# Nanobody edits against a bacterial cysteine-rich CPCC domain-containing protein

The surface that the nanobody covered on this bacterial cysteine-rich CPCC domain-containing protein comprised a lysine-rich helix, the loop following it and a later helical stretch. All structures and effects on binding described here came from computation, and none was measured in the laboratory.

Target sequence: MKEHNCRVCGLDIEDKPWGEDEKCPTYEVCLCCGVEFGNEDYTIESTKEYRKQWIKKGCLWFNSKKKPENWNFEEQMLDIPVEYK

Starting nanobody: QVQLVESGGGMVQPGGSLRLSCAASGFTFRNYAMSWVRRAPGKGPEWVSVIAPGAGMTSYADSVEGRFTISRDNAKNTLYLQMNSLKPEDTALYYCARHSETPDEELYAYWGQGTQVTVSS

Computed backbone of the complex, before any changes:
């Protein structure tokens, strides 16, 4: 499976967040949920904990200026890699 | 103008149930995460529950998980809290809160006036 989506929030990431072979994280920050690829999303457990906190804080976009005008939270959650749901 | 108006509070005996409502206006309700927050006598605010935008994910404080259920009706712009198995410790003023739009702001941008829940024998 090509990992183009944030493990936390499902955002489609242009520069594959875990590299071409899913072993080399970019350490970039997700514009939506704010996770650092290679840090909080390192394990299934840490990913789920970060998502819980992100939801508790209101599902805010890390970069609010990049939030699409008609953003659909529910549809984006469908794009979370299945192993990390 | 954003408005949040809570209702449904009252006095109940331990073990009883109440359903709180929060009527929202002045913003696109379904696009925002919403929380219930309570303030017990002599204490600061305590987060109770959150519901994500749309009708999706929810989360609860440990003290209420299994007993309280947050829900929303996006067609009616209304947030709900079903409270079951109430305990004296749940006595508080309960507020409906809309989350801020950006991470640099206060966690909650808007609050209602609150509705009082009193649990006593």
């Amino acid at each position: 499976m090509k990992e183009h989506n944030c493990r936390v929030c499902g955002l489609d990431i242009e520069d594959k967040p875990w590299g071409e072979d899913e072993k080399c994280p970019t350490y970039e920050v997700c514009l939506c949920c704010g996770v650092e690829f290679g840090n909080e999303d390192y394990t299934i457990e840490s990913t789920k904990e970060y998502r819980k906190q992100w939801i508790k804080k209101g599902c805010l976009w890390f970069n609010s200026k990049k939030k699409p005008e008609n953003w659909n939270f529910e549809e984006q959650m469908l794009d979370i890699p299945v192993e990390y749901k | 103008q954003v408005q949040l108006v809570e209702s449904g509070g009252g006095m109940v005996q331990p073990g009883g149930s109440l359903r709180l409502s929060c009527a929202a206006s002045g913003f696109t309700f379904r696009n925002y995460a919403m929380s219930w927050v309570r303030r017990a006598p002599g204490k600061g605010p305590e987060w109770v529950s959150v519901i994500a935008p749309g009708a999706g994910m929810t989360s609860y404080a440990d003290s209420v998980e299994g007993r309280f259920t947050i829900s929303r009706d996006n067609a009616k712009n209304t947030l709900y809290l079903q409270m079951n198995s109430l305990k004296p410790e749940d006595t508080a003023l309960y507020y409906c809160a809309r989350h801020s739009e950006t991470p640099d702001e206060e966690l909650y941008a808007y609050w209602g006036q609150g509705t009082q829940v009193t649990v006593s024998s």

Residues are numbered sequentially along each chain, not by an antibody scheme. Each mutant was made from the running best and compared with it.

## CDR3 at the target loop, and neighbouring CDR1

P103G, in CDR3, was predicted to be harmless but no help, and was not kept. The binder's proline had only grazed target Leu60, Trp61 and Phe62, and glycine retained just a faint contact with Leu60.

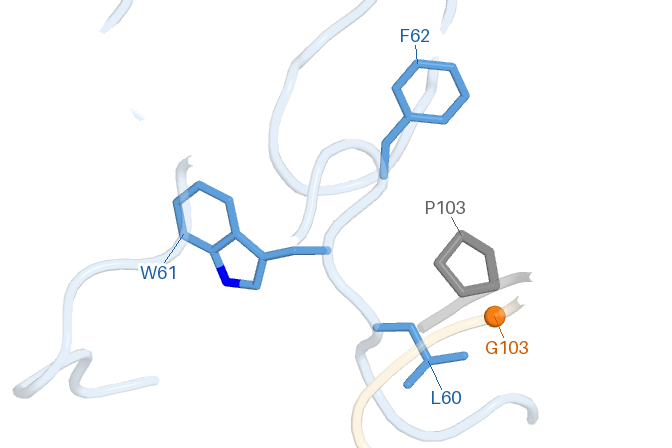
P103G beside target Leu60, Trp61 and Phe62, with the old side chain gray, the new residue orange and the target blue. Throughout, dashed lines are the polar contacts of just the one model drawn; the discussion ignores those that don't recur across predictions.

With P103V, the modelled interaction got much stronger, and this mutant became the running best. Valine packed against target Leu60, Trp61 and Phe62 and formed a backbone-to-backbone hydrogen bond with Trp61. Binder Glu101 also bonded to that backbone and met target Lys67, while binder Met57 traded target Arg51 for Phe73. Since glycine had brought no gain, the hydrophobic side chain probably mattered more than simply removing proline.

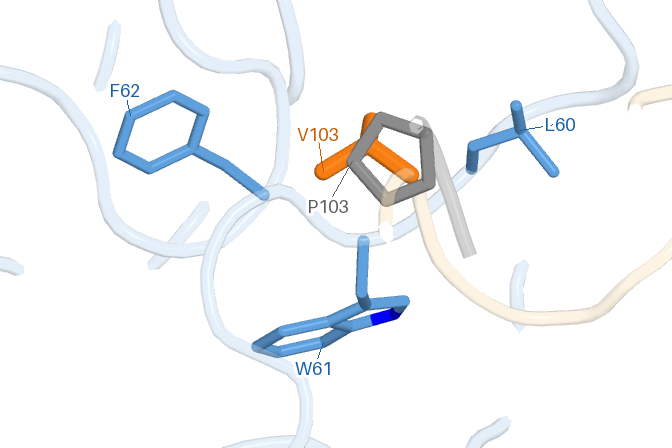
P103V with target Leu60, Trp61 and Phe62.

A33H, in CDR1, was predicted to be very harmful and was discarded. Alanine had rested against target Gly58, whereas the mutant could not be placed reliably. A close approach to the target backbone may leave no room for a ring.

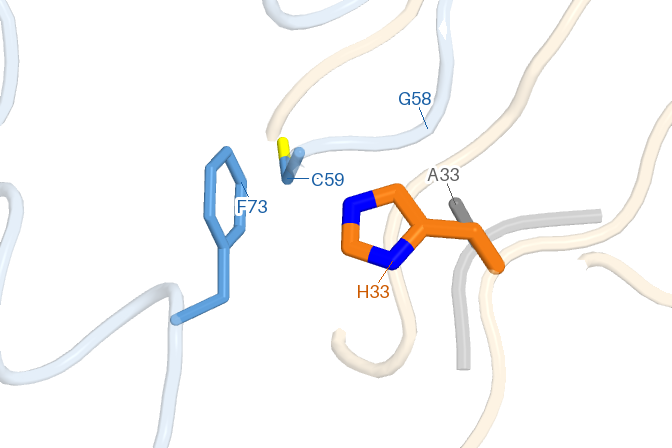
A33H near target Gly58, Cys59 and Phe73.

## CDR2 on the helices and CDR3 at their edge

G56L and M57Y in CDR2, together with L107I in CDR3, strengthened the modelled interaction, and all were carried forward. Where glycine had hardly reached target Glu74, binder Leu56 lay against it and hydrogen-bonded to it through the backbone. Binder Tyr57 kept methionine's contacts with target Ile55 and Phe73 and added Met77, a hydrophobic patch plausibly suited to an aromatic ring. Binder Ile107 met target Lys57 as leucine had. Meanwhile, binder Glu101 lost its bond to target Trp61 and its packing and salt bridge with Lys67. This mutant alone could not assign the gain to any one edit.

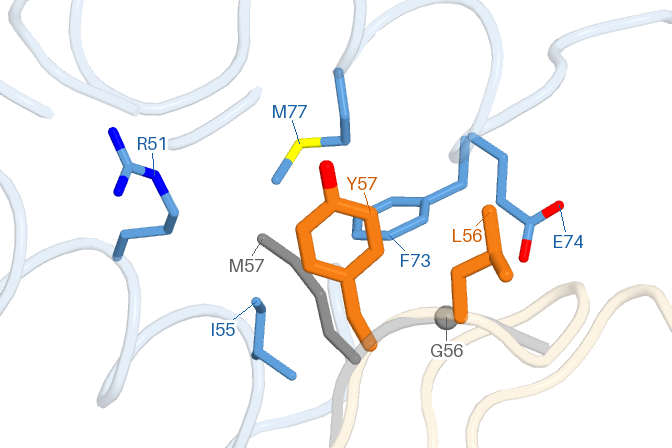
M57Y and G56L among target Arg51, Ile55, Phe73, Glu74 and Met77.

V103L left predicted binding about the same, so valine stayed. In the running best, binder Val103 now packed only against target Leu60. Leucine reached Phe62 as well, without evident benefit.

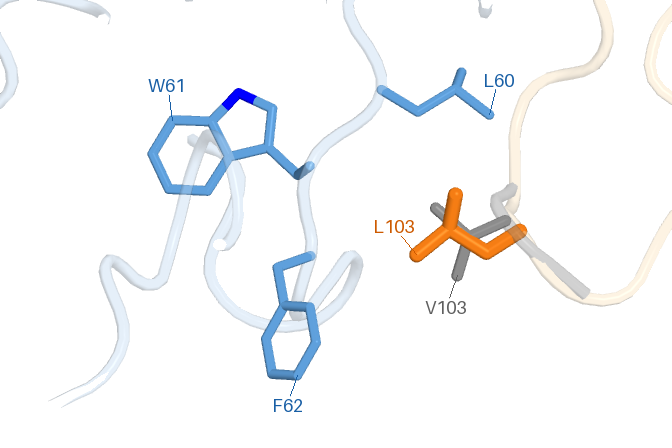
V103L facing target Leu60, Trp61 and Phe62.

The modelled interaction got weaker with V103G, which was dropped. Packing against target Leu60 dwindled to a passing touch, again suggesting that this position benefited from a branched hydrophobic side chain.

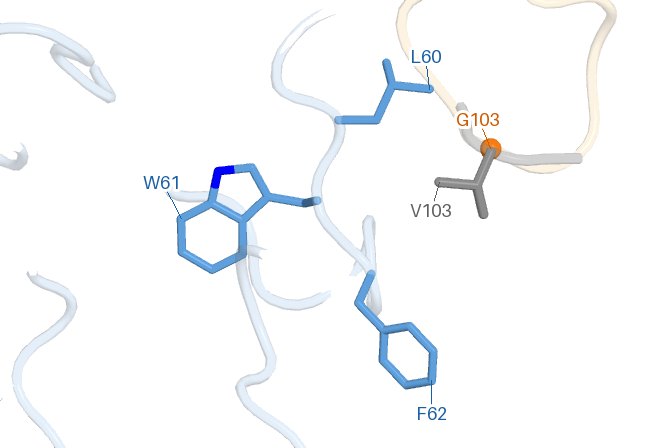
V103G alongside target Leu60, Trp61 and Phe62.

G54H, in CDR2, was predicted to be severely harmful and was rejected. Glycine had just brushed target Glu74, and the mutant had no dependable placement. Histidine may have crowded the interface or distorted the CDR2 turn.

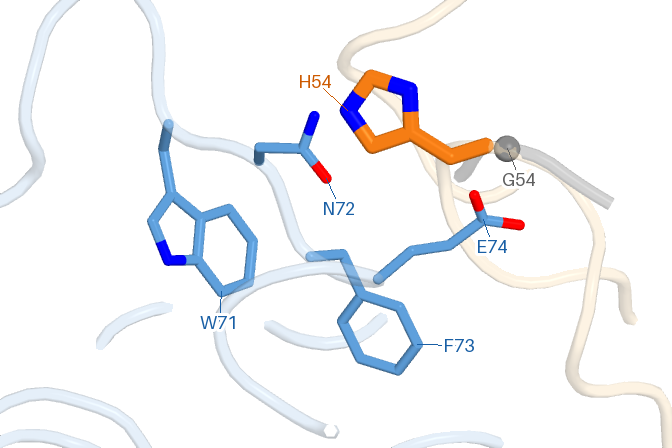
G54H near target Trp71, Asn72, Phe73 and Glu74.

S59I, also in CDR2, was predicted to be helpful and joined the running best. Serine had scarcely met target Lys52, while isoleucine packed against both Lys52 and Ile55, although binder Val50 lost contact with target Lys56. Lysine has a long hydrocarbon stem, which probably offered a nonpolar surface together with Ile55.

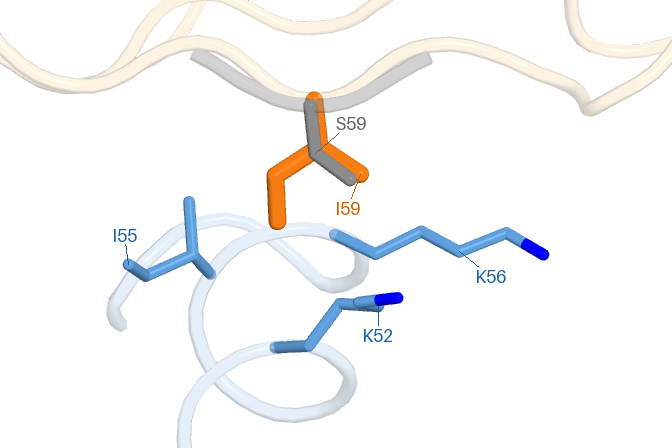
S59I beside target Lys52, Ile55 and Lys56.

Combining A52V and Y57V in CDR2 with T102R in CDR3 made the modelled interaction much weaker, and none was retained. Binder Val52 added target Cys59 to alanine's contact with Phe73, but binder Pro53 lost both. Binder Val57 kept target Phe73 while giving up Ile55 and Met77. Binder Arg102, like threonine, only skimmed target Leu60 and Ser64. Disrupted CDR2 packing was a plausible cause, though the edits were not separated.

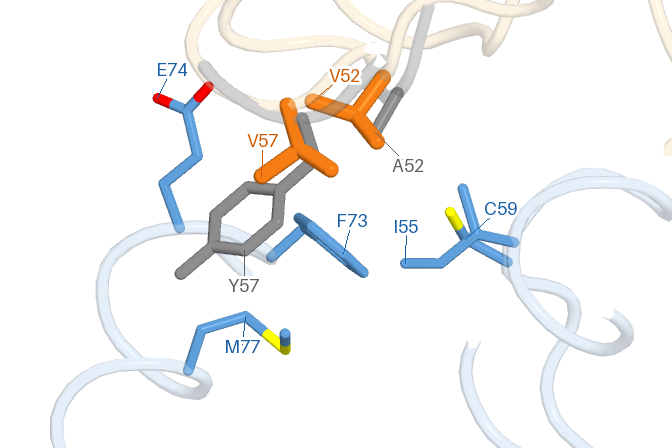
A52V and Y57V with target Ile55, Cys59, Phe73, Glu74 and Met77.

S100A, in CDR3, was predicted to be neutral and was not adopted. Serine and alanine each made only marginal contact with target Leu60, so the hydroxyl apparently contributed little.

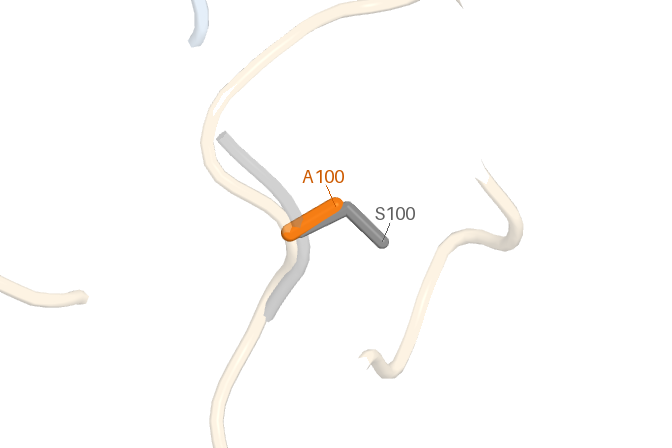
S100A, with no target residue close enough to be drawn.

## Around the end of the lysine-rich helix

P53K and L56H in CDR2, made with H99L in CDR3, were predicted to be very harmful as a set and were discarded. Binder Pro53 had sat against target Cys59 and Phe73, and binder Leu56 against Glu74. Binder His99 had packed against target Lys57 and Gly58 and hydrogen-bonded to the Lys57 backbone, which a leucine side chain cannot do. No trustworthy complex emerged to show which loss mattered.

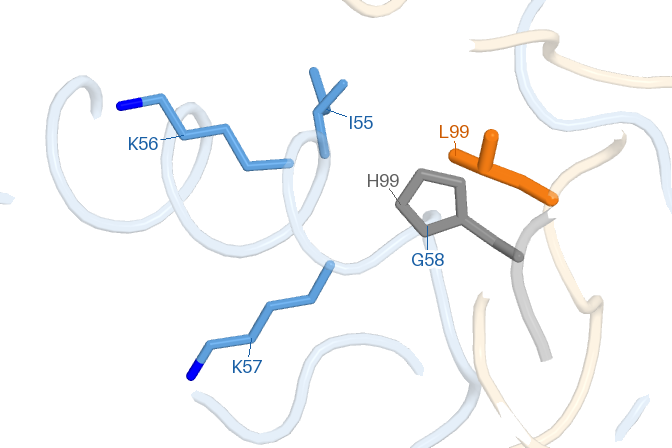
H99L near target Ile55, Lys56, Lys57 and Gly58.

A33N greatly weakened the modelled interaction, so alanine remained. Asparagine still touched target Gly58 and added a hydrogen bond to the Ile55 backbone, while binder Gly54 and Tyr57 gained contacts with target Glu74. However, binder Val50 came away from target Ile55, and binder Pro53 from Cys59 and Phe73. Taken with the histidine result, this suggested that a larger residue here unseated the neighbouring hydrophobic contacts.

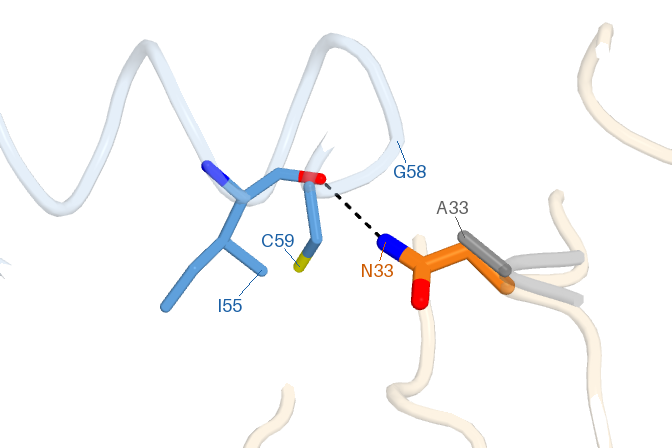
A33N beside target Ile55, Gly58 and Cys59.

Predicted binding fell sharply with the CDR2 edits V50W, A52I and I59E, leaving the running best unchanged. Binder Val50 had contacted target Ile55, Ala52 had met target Phe73, and Ile59 had covered target Lys52 and Ile55. The mutant could not be positioned with confidence. Added bulk, or a charge in place of nonpolar packing, could have been responsible.

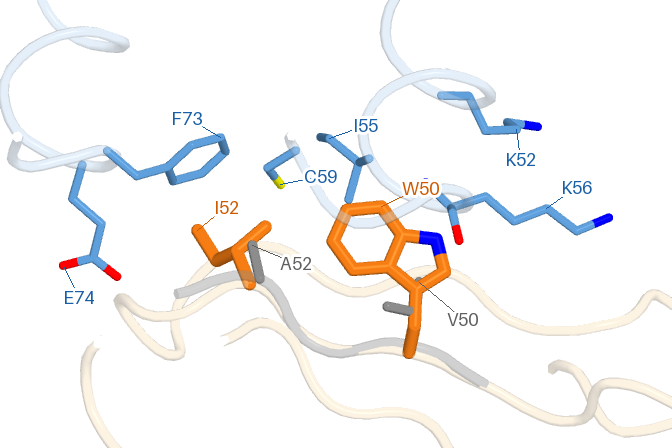
V50W and A52I, laid onto the earlier design's pose, with target Lys52, Ile55, Lys56, Cys59, Phe73 and Glu74.

I107E, in CDR3, was predicted to be harmless, with no gain, and was not kept. Glutamate lay against target Lys57 as isoleucine had, with no salt bridge to it despite their opposite charges. Binder Ile59 gained target Lys56, and binder Glu101 regained contacts with target Trp61 and Lys67. The contacts did not explain why these additions brought no benefit.

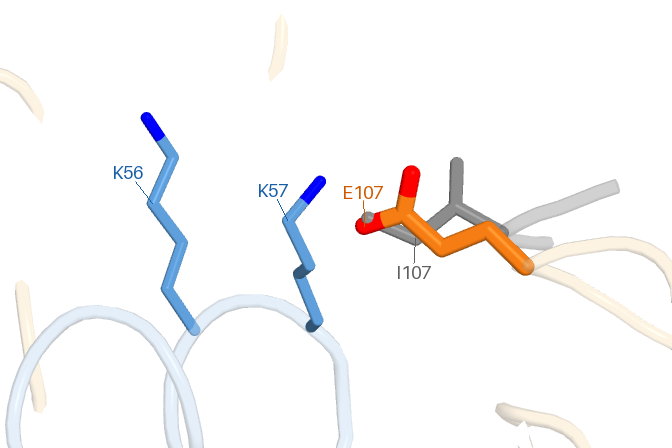
I107E next to target Lys56 and Lys57.

## The CDR2 turn beside target Glu74

The reversion L56G made the modelled interaction weaker, and leucine was retained. Both the packing and the backbone hydrogen bond to target Glu74 disappeared, leaving glycine without a stable target contact, although binder Val50 regained target Lys56. This isolated one edit of the earlier trio and supported a contribution from binder Leu56, perhaps through covering Glu74 and steadying the turn.

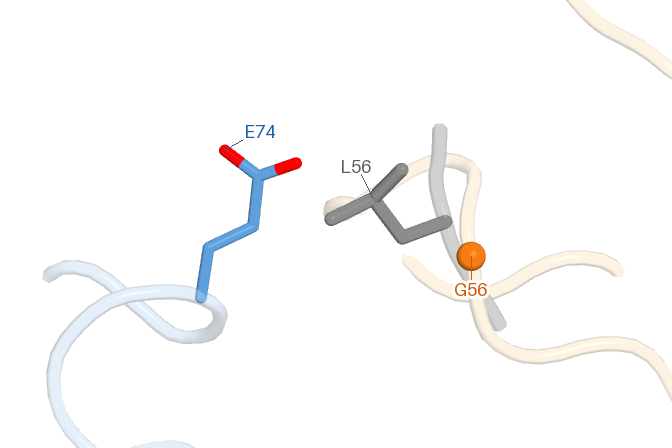
L56G with target Glu74.

G54A was predicted to be very harmful and was set aside. Alanine packed against target Phe73 and Glu74, where glycine had only brushed the latter, but binder Leu56 lost its backbone hydrogen bond to Glu74. As histidine had also fared badly, the turn probably depended on glycine's small size or backbone freedom.

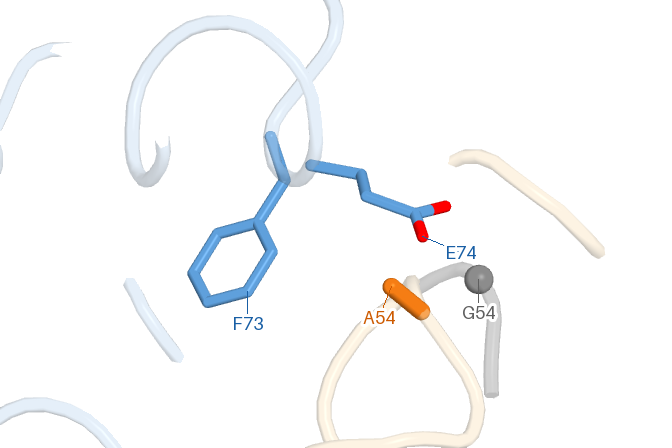
G54A beside target Phe73 and Glu74.

## The whole interface

The overall best design carried G56L, M57Y, S59I, P103V and L107I. Its modelled interaction was much stronger than that of the starting nanobody, and its interface was predicted with moderate confidence.

Final nanobody: QVQLVESGGGMVQPGGSLRLSCAASGFTFRNYAMSWVRRAPGKGPEWVSVIAPGALYTIYADSVEGRFTISRDNAKNTLYLQMNSLKPEDTALYYCARHSETVDEEIYAYWGQGTQVTVSS

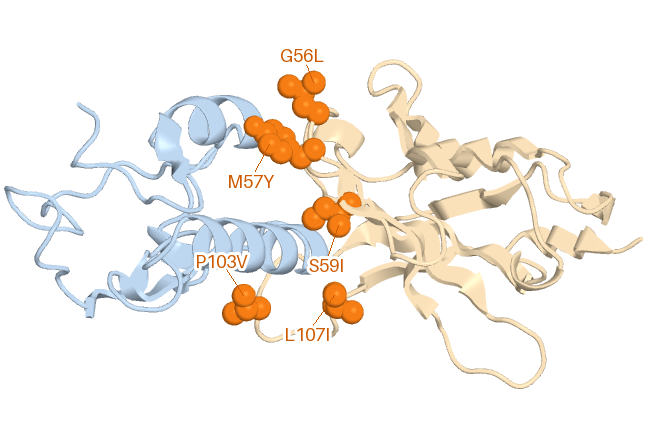
The final complex, with the target pale blue, the binder pale orange and side chains that differ from the start as orange spheres.

The predictions favored hydrophobic side chains at the edges of the site: valine or leucine at binder position 103 against target Leu60, isoleucine at 59 against target Lys52 and Ile55, and leucine at 56, with its backbone bonded to target Glu74. Binder Tyr57 spanned target Ile55, Phe73 and Met77, though it was never tested alone. Binder Val50, Ala52, Pro53 and His99 also carried the interface, and were changed only in combinations predicted to be very harmful. Binder Trp47, against target Lys56, and Ala55, bonded to target Glu74, were never varied, while positions 100 and 107 tolerated the edits tried.

The predictions also favored keeping binder Ala33 and Gly54, and avoiding anything larger at either position. Even where a bigger side chain there made new contacts, existing packing or hydrogen bonding in CDR2 was lost, and expected binding was much weaker.